# Mutating a minibinder against an integration host factor-like protein

The target was the integration host factor-like helix-two turn-helix domain-containing protein from Streptosporangiaceae.

Target sequence: MRDDGAVASAGVYGGRACDQPIYLRESSSMALPTMTPEQRANALVRSAEARRFRIELLAEVKSGKTSVAEVFGRSGEDIVKRTRVVQVLRAVPGYGPAKVAALMATSGVDERRRVGGLTEQQRDRLLTALAD

Starting binder: NDELSDAQEDIRAAFYPVLRKQRAQLLEMLERELAAAAGSPEEQARIRKKYQKAFDKQYEEFLKLLNEELAKQ

Here is the predicted structure of the unmutated complex.
Amino acid sequence: MRDDGAVASAGVYGGRACDQPIYLRESSSMALPTMTPEQRANALVRSAEARRFRIELLAEVKSGKTSVAEVFGRSGEDIVKRTRVVQVLRAVPGYGPAKVAALMATSGVDERRRVGGLTEQQRDRLLTALAD
Amino acid sequence: NDELSDAQEDIRAAFYPVLRKQRAQLLEMLERELAAAAGSPEEQARIRKKYQKAFDKQYEEFLKLLNEELAKQ
Repeated sequence: MRDDGAVASAGVYGGRACDQPIYLRESSSMALPTMTPEQRANALVRSAEARRFRIELLAEVKSGKTSVAEVFGRSGEDIVKRTRVVQVLRAVPGYGPAKVAALMATSGVDERRRVGGLTEQQRDRLLTALAD
Repeated sequence: NDELSDAQEDIRAAFYPVLRKQRAQLLEMLERELAAAAGSPEEQARIRKKYQKAFDKQYEEFLKLLNEELAKQ
């Protein structure tokens, strides 16, 4: 028997990640689990750490310490995966909004695309265009 | 806007491990209660409805927290 699709972890990720209905009983001596203030605070700290990491990553692209190719090669890192391609490209000196929009359009990359969502072909097209 | 969308995704990723653990705990509790009521389909239906409400509440609590944090952006 399937439950309604109201599952908290499924609702955390966009769309319907974990849409399965779920049933459970409170045991005679156990309270239903809730998020403690400590768990909430710790998760918010991790969220702030991700923001700081992204700021530092983009600053390294701007200074030339890290190339766009290096950023795209780190797409296995959760924070890098979630970083928007447009943000990485705009960090490159000389690449303003119009130039980045044109680059993404000619490479077939949607304006909302995140690094973790690039196909190998799209990645190659972007990197080739940047090398010129 | 891009910063708001980034904040939402970062918050969701940060909370996912906690919410997944809580979901697993609720499922374990449900399985125990259903096993204890194995001879009564009517009791099992009542148990399932009880836990559906618990899962709905967990989801609603997270959405409120997410919206509160996004409003600070």

Every structure and outcome here is a model's prediction about the interface, and none was measured in a lab.

## 1. Gln52Ala and Asp56Ala

Gln52Ala with Asp56Ala left predicted affinity about the same, so the starting binder remained the working design. Both positions lay on binder helix 2, and neither held a steady target contact before or after, although the pose shifted.

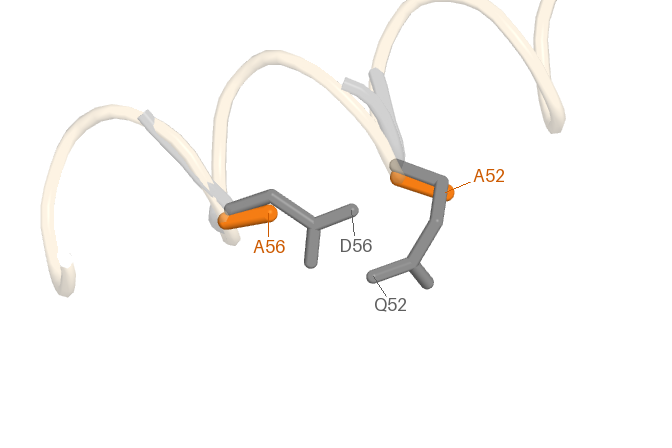
Gln52Ala and Asp56Ala, with the old binder overlaid on the new pose, old side chains gray and new ones orange; target residues, blue in close-ups, are too distant to appear. These views use one predicted model apiece and draw its polar contacts as dashes; the text goes by what most predictions agree on, which may be fewer bonds.

## 2. Glu69Asp

Glu69Asp made the binder far less likely to bind, by the model, and was dropped. On helix 2, Glu69 had rested against target Leu44, whereas aspartate formed a salt bridge with target Arg51 in a shifted pose. Both side chains are acidic, so the missing methylene, and with it some reach and nonpolar surface, probably mattered.

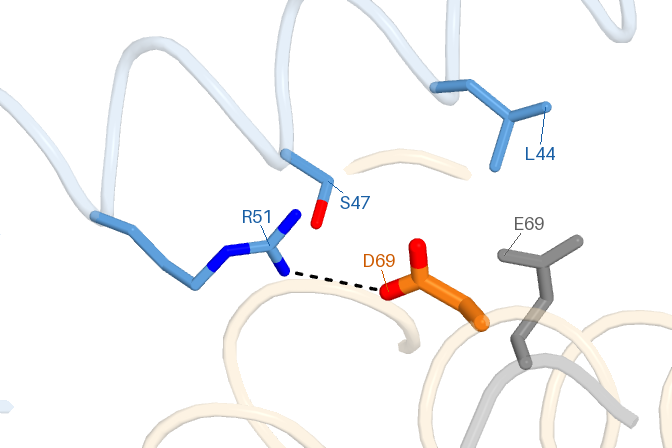
Glu69Asp beside target Leu44, Ser47 and Arg51.

## 3. Lys49Gln

With Lys49Gln, predicted affinity was essentially unchanged, and the mutation was not kept. The pose moved, but neither side chain at this helix 2 position engaged the target consistently.

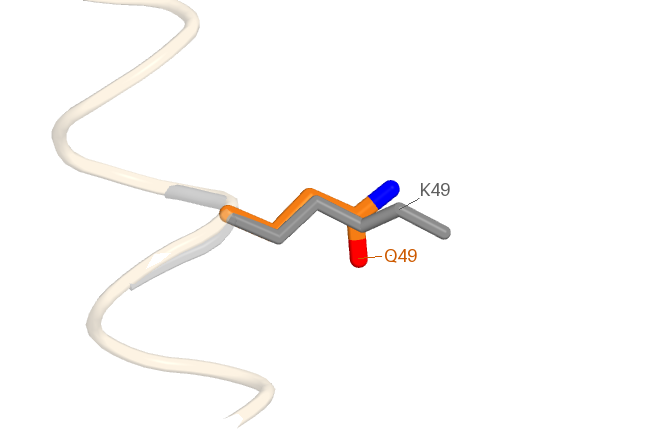
Lys49Gln, with the old binder overlaid on the new pose and no target residue near enough to draw.

## 4. Tyr51Glu and Lys57Gln

Tyr51Glu plus Lys57Gln gave higher predicted affinity, and this helix 2 mutant became the working design. Tyr51 had only grazed target Leu32, and Glu51 made no lasting contact. Gln57 settled against that leucine, whereas Lys57 had lacked a steady partner.

As the pose shifted, binder Asp10, Leu65 and Glu69 gained packing with target Ser47, Met35 and Arg40, respectively, while binder Ala14, Phe15 and Gln25 lost theirs with target Ser47, Arg40 and Pro33. The benefit may have come from this reseating, and neither mutation can be credited alone.

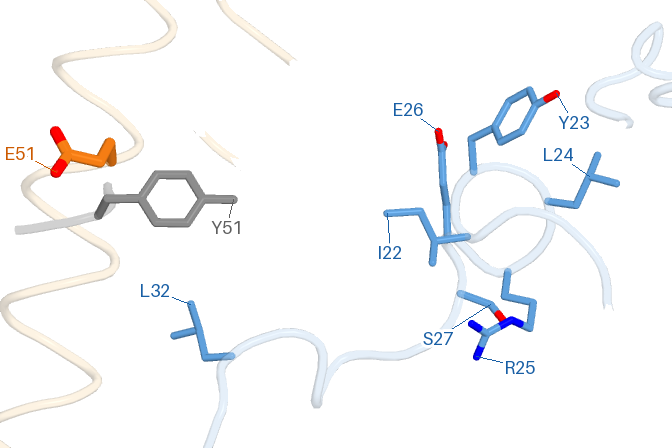
Tyr51Glu with target Ile22 through Ser27 and Leu32.

## 5. Asp6Leu

Asp6Leu lowered predicted affinity and was discarded. On helix 1, Asp6 had formed salt bridges with target Arg84 and Arg114 and a hydrogen bond to target Gln87. Leucine merely leaned on Arg84. In the shifted pose, binder Glu9 paired with both arginines and binder Gln22 hydrogen-bonded to target Gln39, but this apparently could not replace a carboxylate at position 6.

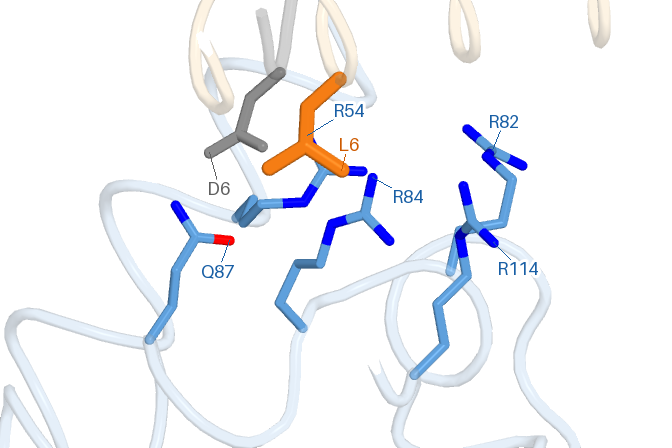
Asp6Leu among target Arg54, Arg82, Arg84, Gln87 and Arg114.

## 6. Phe15Asp

The Phe15Asp mutant was much less likely to bind, by the model, and was set aside. The helix 1 phenylalanine had nestled against target Met35, Ala43 and Leu44. The mutant could not be placed reliably, so its contacts are unknown. Swapping a large ring for a small charged group, which is costly to strip of water, probably suited this nonpolar patch poorly.

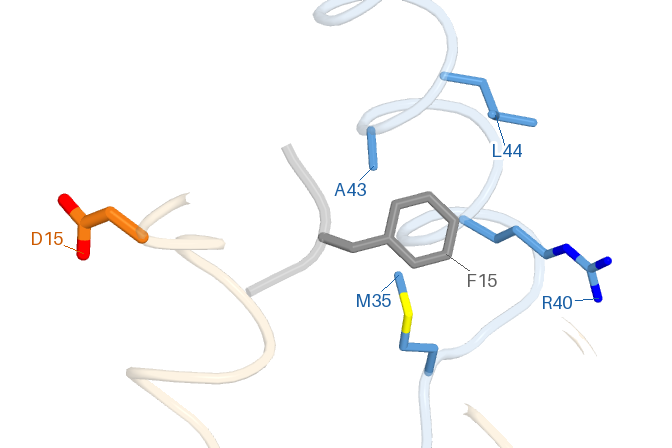
Phe15Asp overlaid on the earlier pose, with target Met35, Arg40, Ala43 and Leu44.

## 7. Ala54Ile and Leu65Phe

Combining Ala54Ile and Leu65Phe on helix 2 sent predicted affinity far lower, and neither was retained. Binder position 54 had no stable contact either way. Leu65 had touched target Met35, but phenylalanine lay against target Arg40 and Leu44 instead. The pose changed, and binder Glu69 lost its packing and salt bridge with Arg40, although binder Lys72 also moved away from that like charge. The ring may have displaced Glu69, but Leu65Phe was not tested alone.

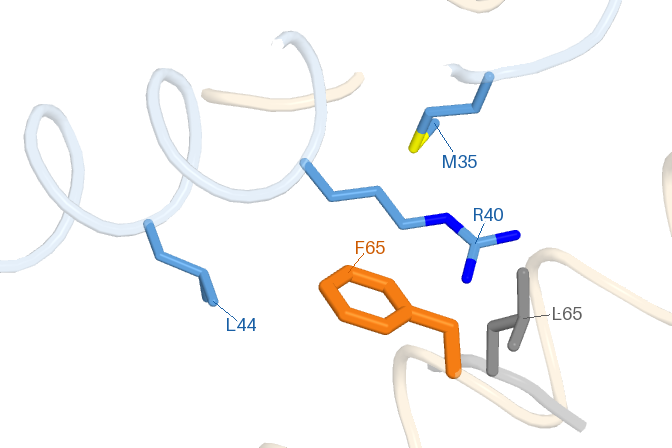
Leu65Phe with target Met35, Arg40 and Leu44.

## 8. Glu69Asp in the new background

Glu69Asp, now in the updated working design, again gave much lower predicted affinity and was rejected. Here Glu69 had lain along target Arg40 and Leu44 while forming a salt bridge with the arginine. No trustworthy pose emerged for the mutant, consistent with this position needing glutamate's length.

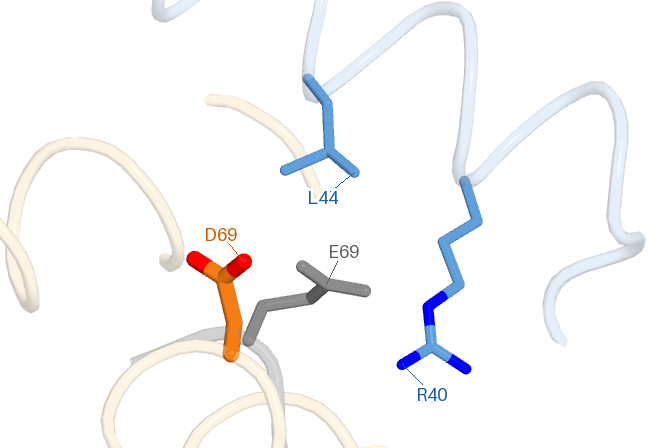
Glu69Asp overlaid on the earlier pose, with target Arg40 and Leu44.

## 9. Gln22Asp and Glu69Asp

Gln22Asp together with Glu69Asp made binding far less likely, by the model, so the working design stood. On helix 1, Gln22 had contacted target Pro33 and Thr34 and hydrogen-bonded to the Thr34 backbone, while binder Glu69 had engaged target Arg40 and Leu44. The mutant's placement was uncertain. Since Glu69Asp alone was already so damaging, this said little about Gln22Asp.

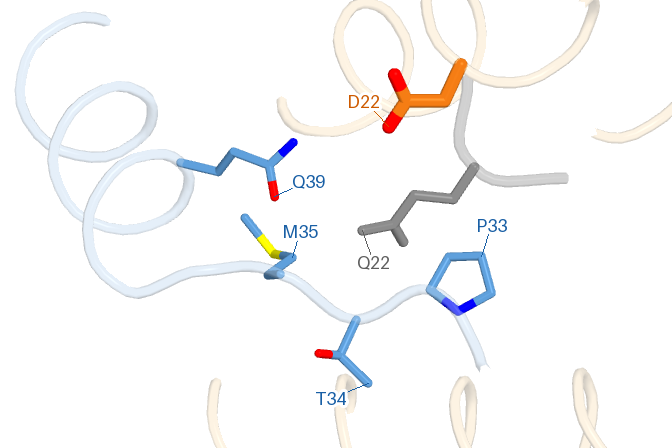
Gln22Asp overlaid on the earlier pose, with target Pro33, Thr34, Met35 and Gln39.

## 10. Ser5Leu and Asp10Ser

For Ser5Leu with Asp10Ser, predicted affinity was lower, and this helix 1 pair was dropped. Leu5 lost serine's hydrogen bond to target Arg84 and found no steady partner. Asp10 had touched target Ser47 and Ala50 and formed salt bridges with target Arg54 and Arg82, whereas Ser10 only rested against target Arg51.

In the altered pose, binder Asp6 switched to Arg54, leaving target Arg84 and Arg114 to binder Glu9. Losing an acid from this arginine-rich region plausibly hurt, though the two mutations were not separated.

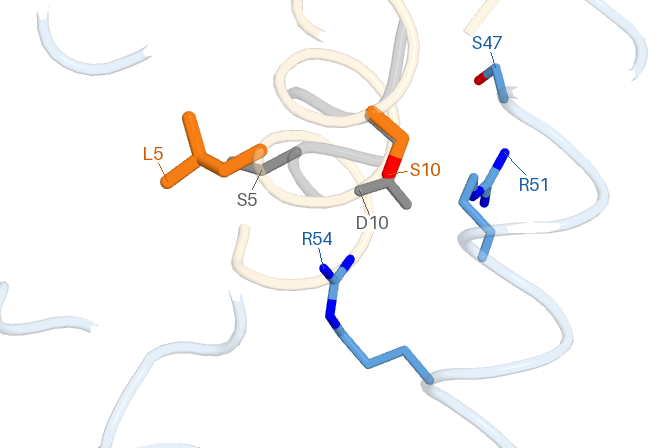
Asp10Ser and Ser5Leu, with the old binder overlaid on the new pose, and target Ser47, Arg51 and Arg54.

## 11. Asp10Trp and Gln58Phe

Asp10Trp plus Gln58Phe sharply lowered predicted affinity and was not carried forward. Asp10 had paired with target Arg54 and Arg82, while Gln58 on helix 2 had just brushed target Pro33. The model found no dependable pose. A bulky, neutral tryptophan cannot make those salt bridges, which makes it the likelier culprit, although Phe58 may have contributed.

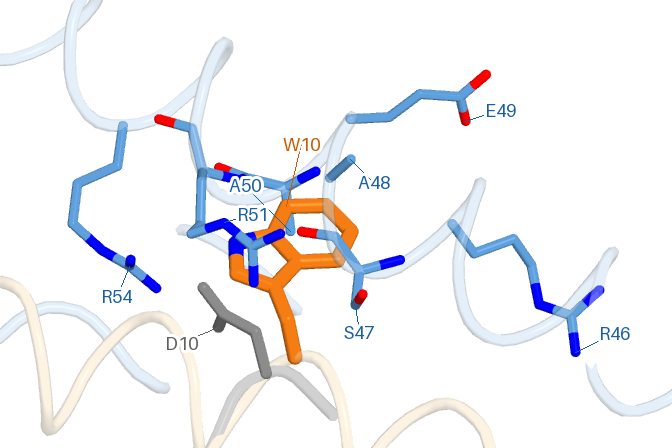
Asp10Trp overlaid on the earlier pose, with target Arg46 through Arg51 and Arg54.

## 12. Ser5Glu and Ala7Asn

With Ser5Glu and Ala7Asn on helix 1, the binder was more likely to bind, by the model, and both joined the working design. Glu5 replaced serine's hydrogen bond to target Arg84 with salt bridges to target Arg84 and Arg112. Asn7 hydrogen-bonded to target Arg51, which alanine had scarcely reached. The pose shifted, bringing binder Ala14 against target Ser47 and breaking the hydrogen bond from binder Asp6 to target Gln87. Both new side chains offered oxygens to arginines, so either could have helped.

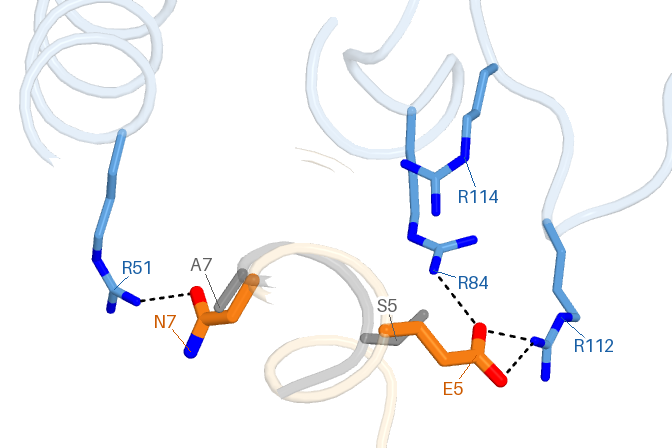
Ser5Glu and Ala7Asn with target Arg51, Arg84, Arg112 and Arg114.

## 13. Gln22Leu

Gln22Leu raised predicted affinity and entered the working design. Glutamine had touched target Pro33 and Thr34, with hydrogen bonds to the Thr34 backbone and target Gln39. Leucine gave up those bonds but extended the packing to target Met35. Binder Phe62 also gained contact with Met35, while binder Asp10 lost contact with target Ser47. Covering this largely nonpolar stretch of loop was probably worth more than hydrogen bonds that water could also supply.

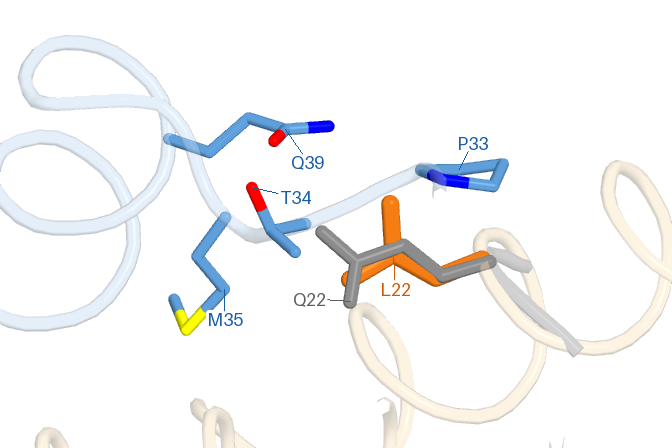
Gln22Leu, with the old binder overlaid on the new pose, and target Pro33, Thr34, Met35 and Gln39.

## 14. Glu5Trp and Glu42Arg

After Glu5Trp and Glu42Arg, predicted affinity was far lower, and both were discarded. Trp5 lay against target Arg84 but forfeited glutamate's salt bridges to target Arg84 and Arg112. Position 42 on helix 2 had no persistent contact in either form. In the new pose, binder Asp6 hydrogen-bonded to target Gln87, binder Asp10 met target Ala50, and binder Gln58 left target Leu32. The lost bridges were a likely cause, but reversing a charge at position 42 could also have weakened attraction to this basic surface.

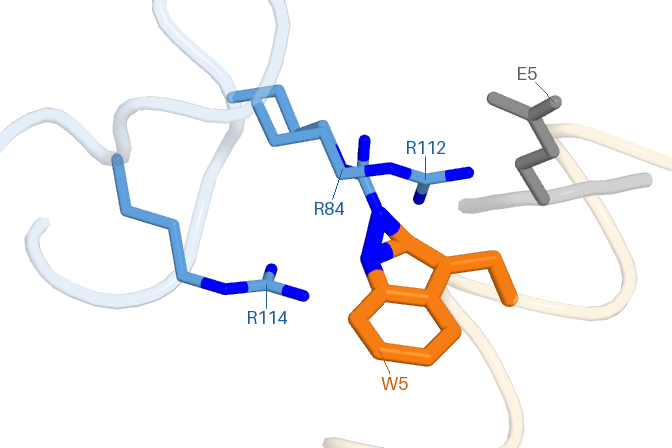
Glu5Trp with target Arg84, Arg112 and Arg114.

## 15. Glu61Ser

Glu61Ser left the binder about as likely to bind, by the model, and was not adopted. Both side chains at this helix 2 position only skimmed target Thr34, suggesting a peripheral role.

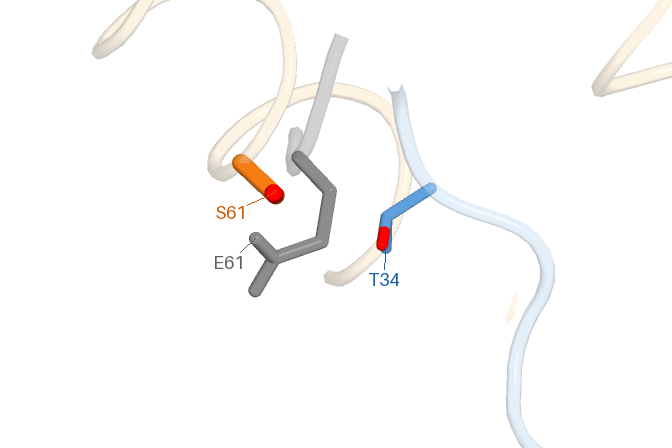
Glu61Ser beside target Thr34.

## 16. Ile11Val

Ile11Val made little difference to predicted affinity, so isoleucine stayed. On helix 1 it had lightly touched target Ser47 and Arg51, and valine kept only the glancing Ser47 contact. The extra carbon apparently contributed little.

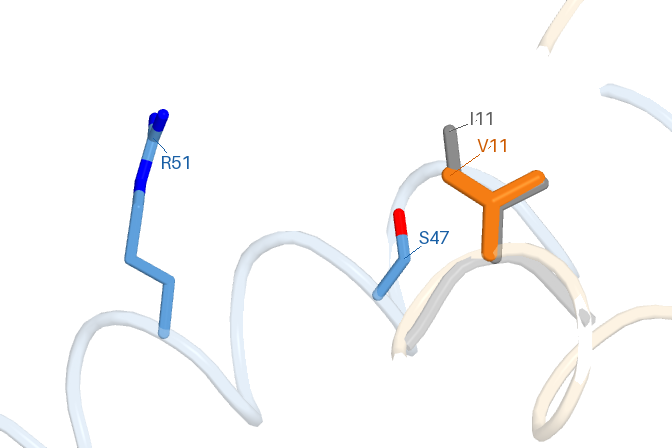
Ile11Val beside target Ser47 and Arg51.

## The final design

Mutant 13 was the best overall, with far higher predicted affinity than the start and a confidently modelled interface. It carried Ser5Glu, Ala7Asn, Gln22Leu, Tyr51Glu and Lys57Gln.

Final sequence: NDELEDNQEDIRAAFYPVLRKLRAQLLEMLERELAAAAGSPEEQARIRKKEQKAFDQQYEEFLKLLNEELAKQ

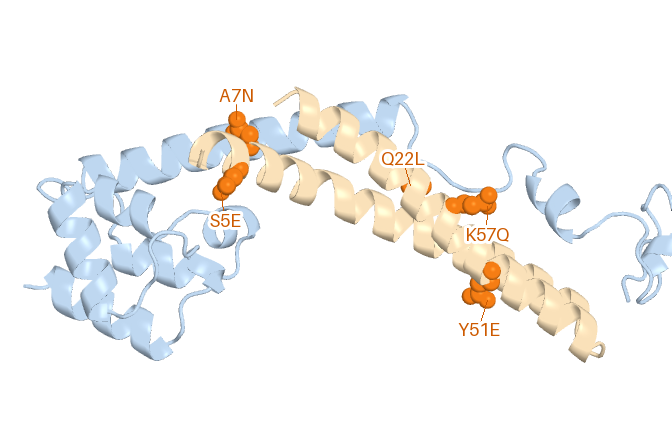
The final complex, with the target pale blue, the binder pale orange and side chains that differ from the start as orange spheres.

## What this target wants from a binder

The predictions favored acids early in helix 1. In the final model, binder Asp2 paired with target Arg112, Glu5 with target Arg84 and Arg112, Asp6 with target Arg84 and Arg114, and Asp10 with target Arg54 and Arg82. Every mutant that removed an acid at 5, 6 or 10 fared worse, although only position 6 was tested alone.

Farther along, they favored nonpolar side chains: binder Phe15 against target Met35, Ala43 and Leu44, and binder Leu22 over target Pro33 through Met35. Binder Val18, Phe62 and Leu65 also gathered around that methionine. At binder position 69 they preferred glutamate, which reached both Arg40 and Leu44 of the target.

By the model, the things to avoid were stripping those helix 1 acids, putting aspartate at 15 or 69 and, less certainly, enlarging Leu65. The substitutions tried at binder positions 11, 49, 52, 56 and 61, all at or beyond the edge of the interface, made little predicted difference.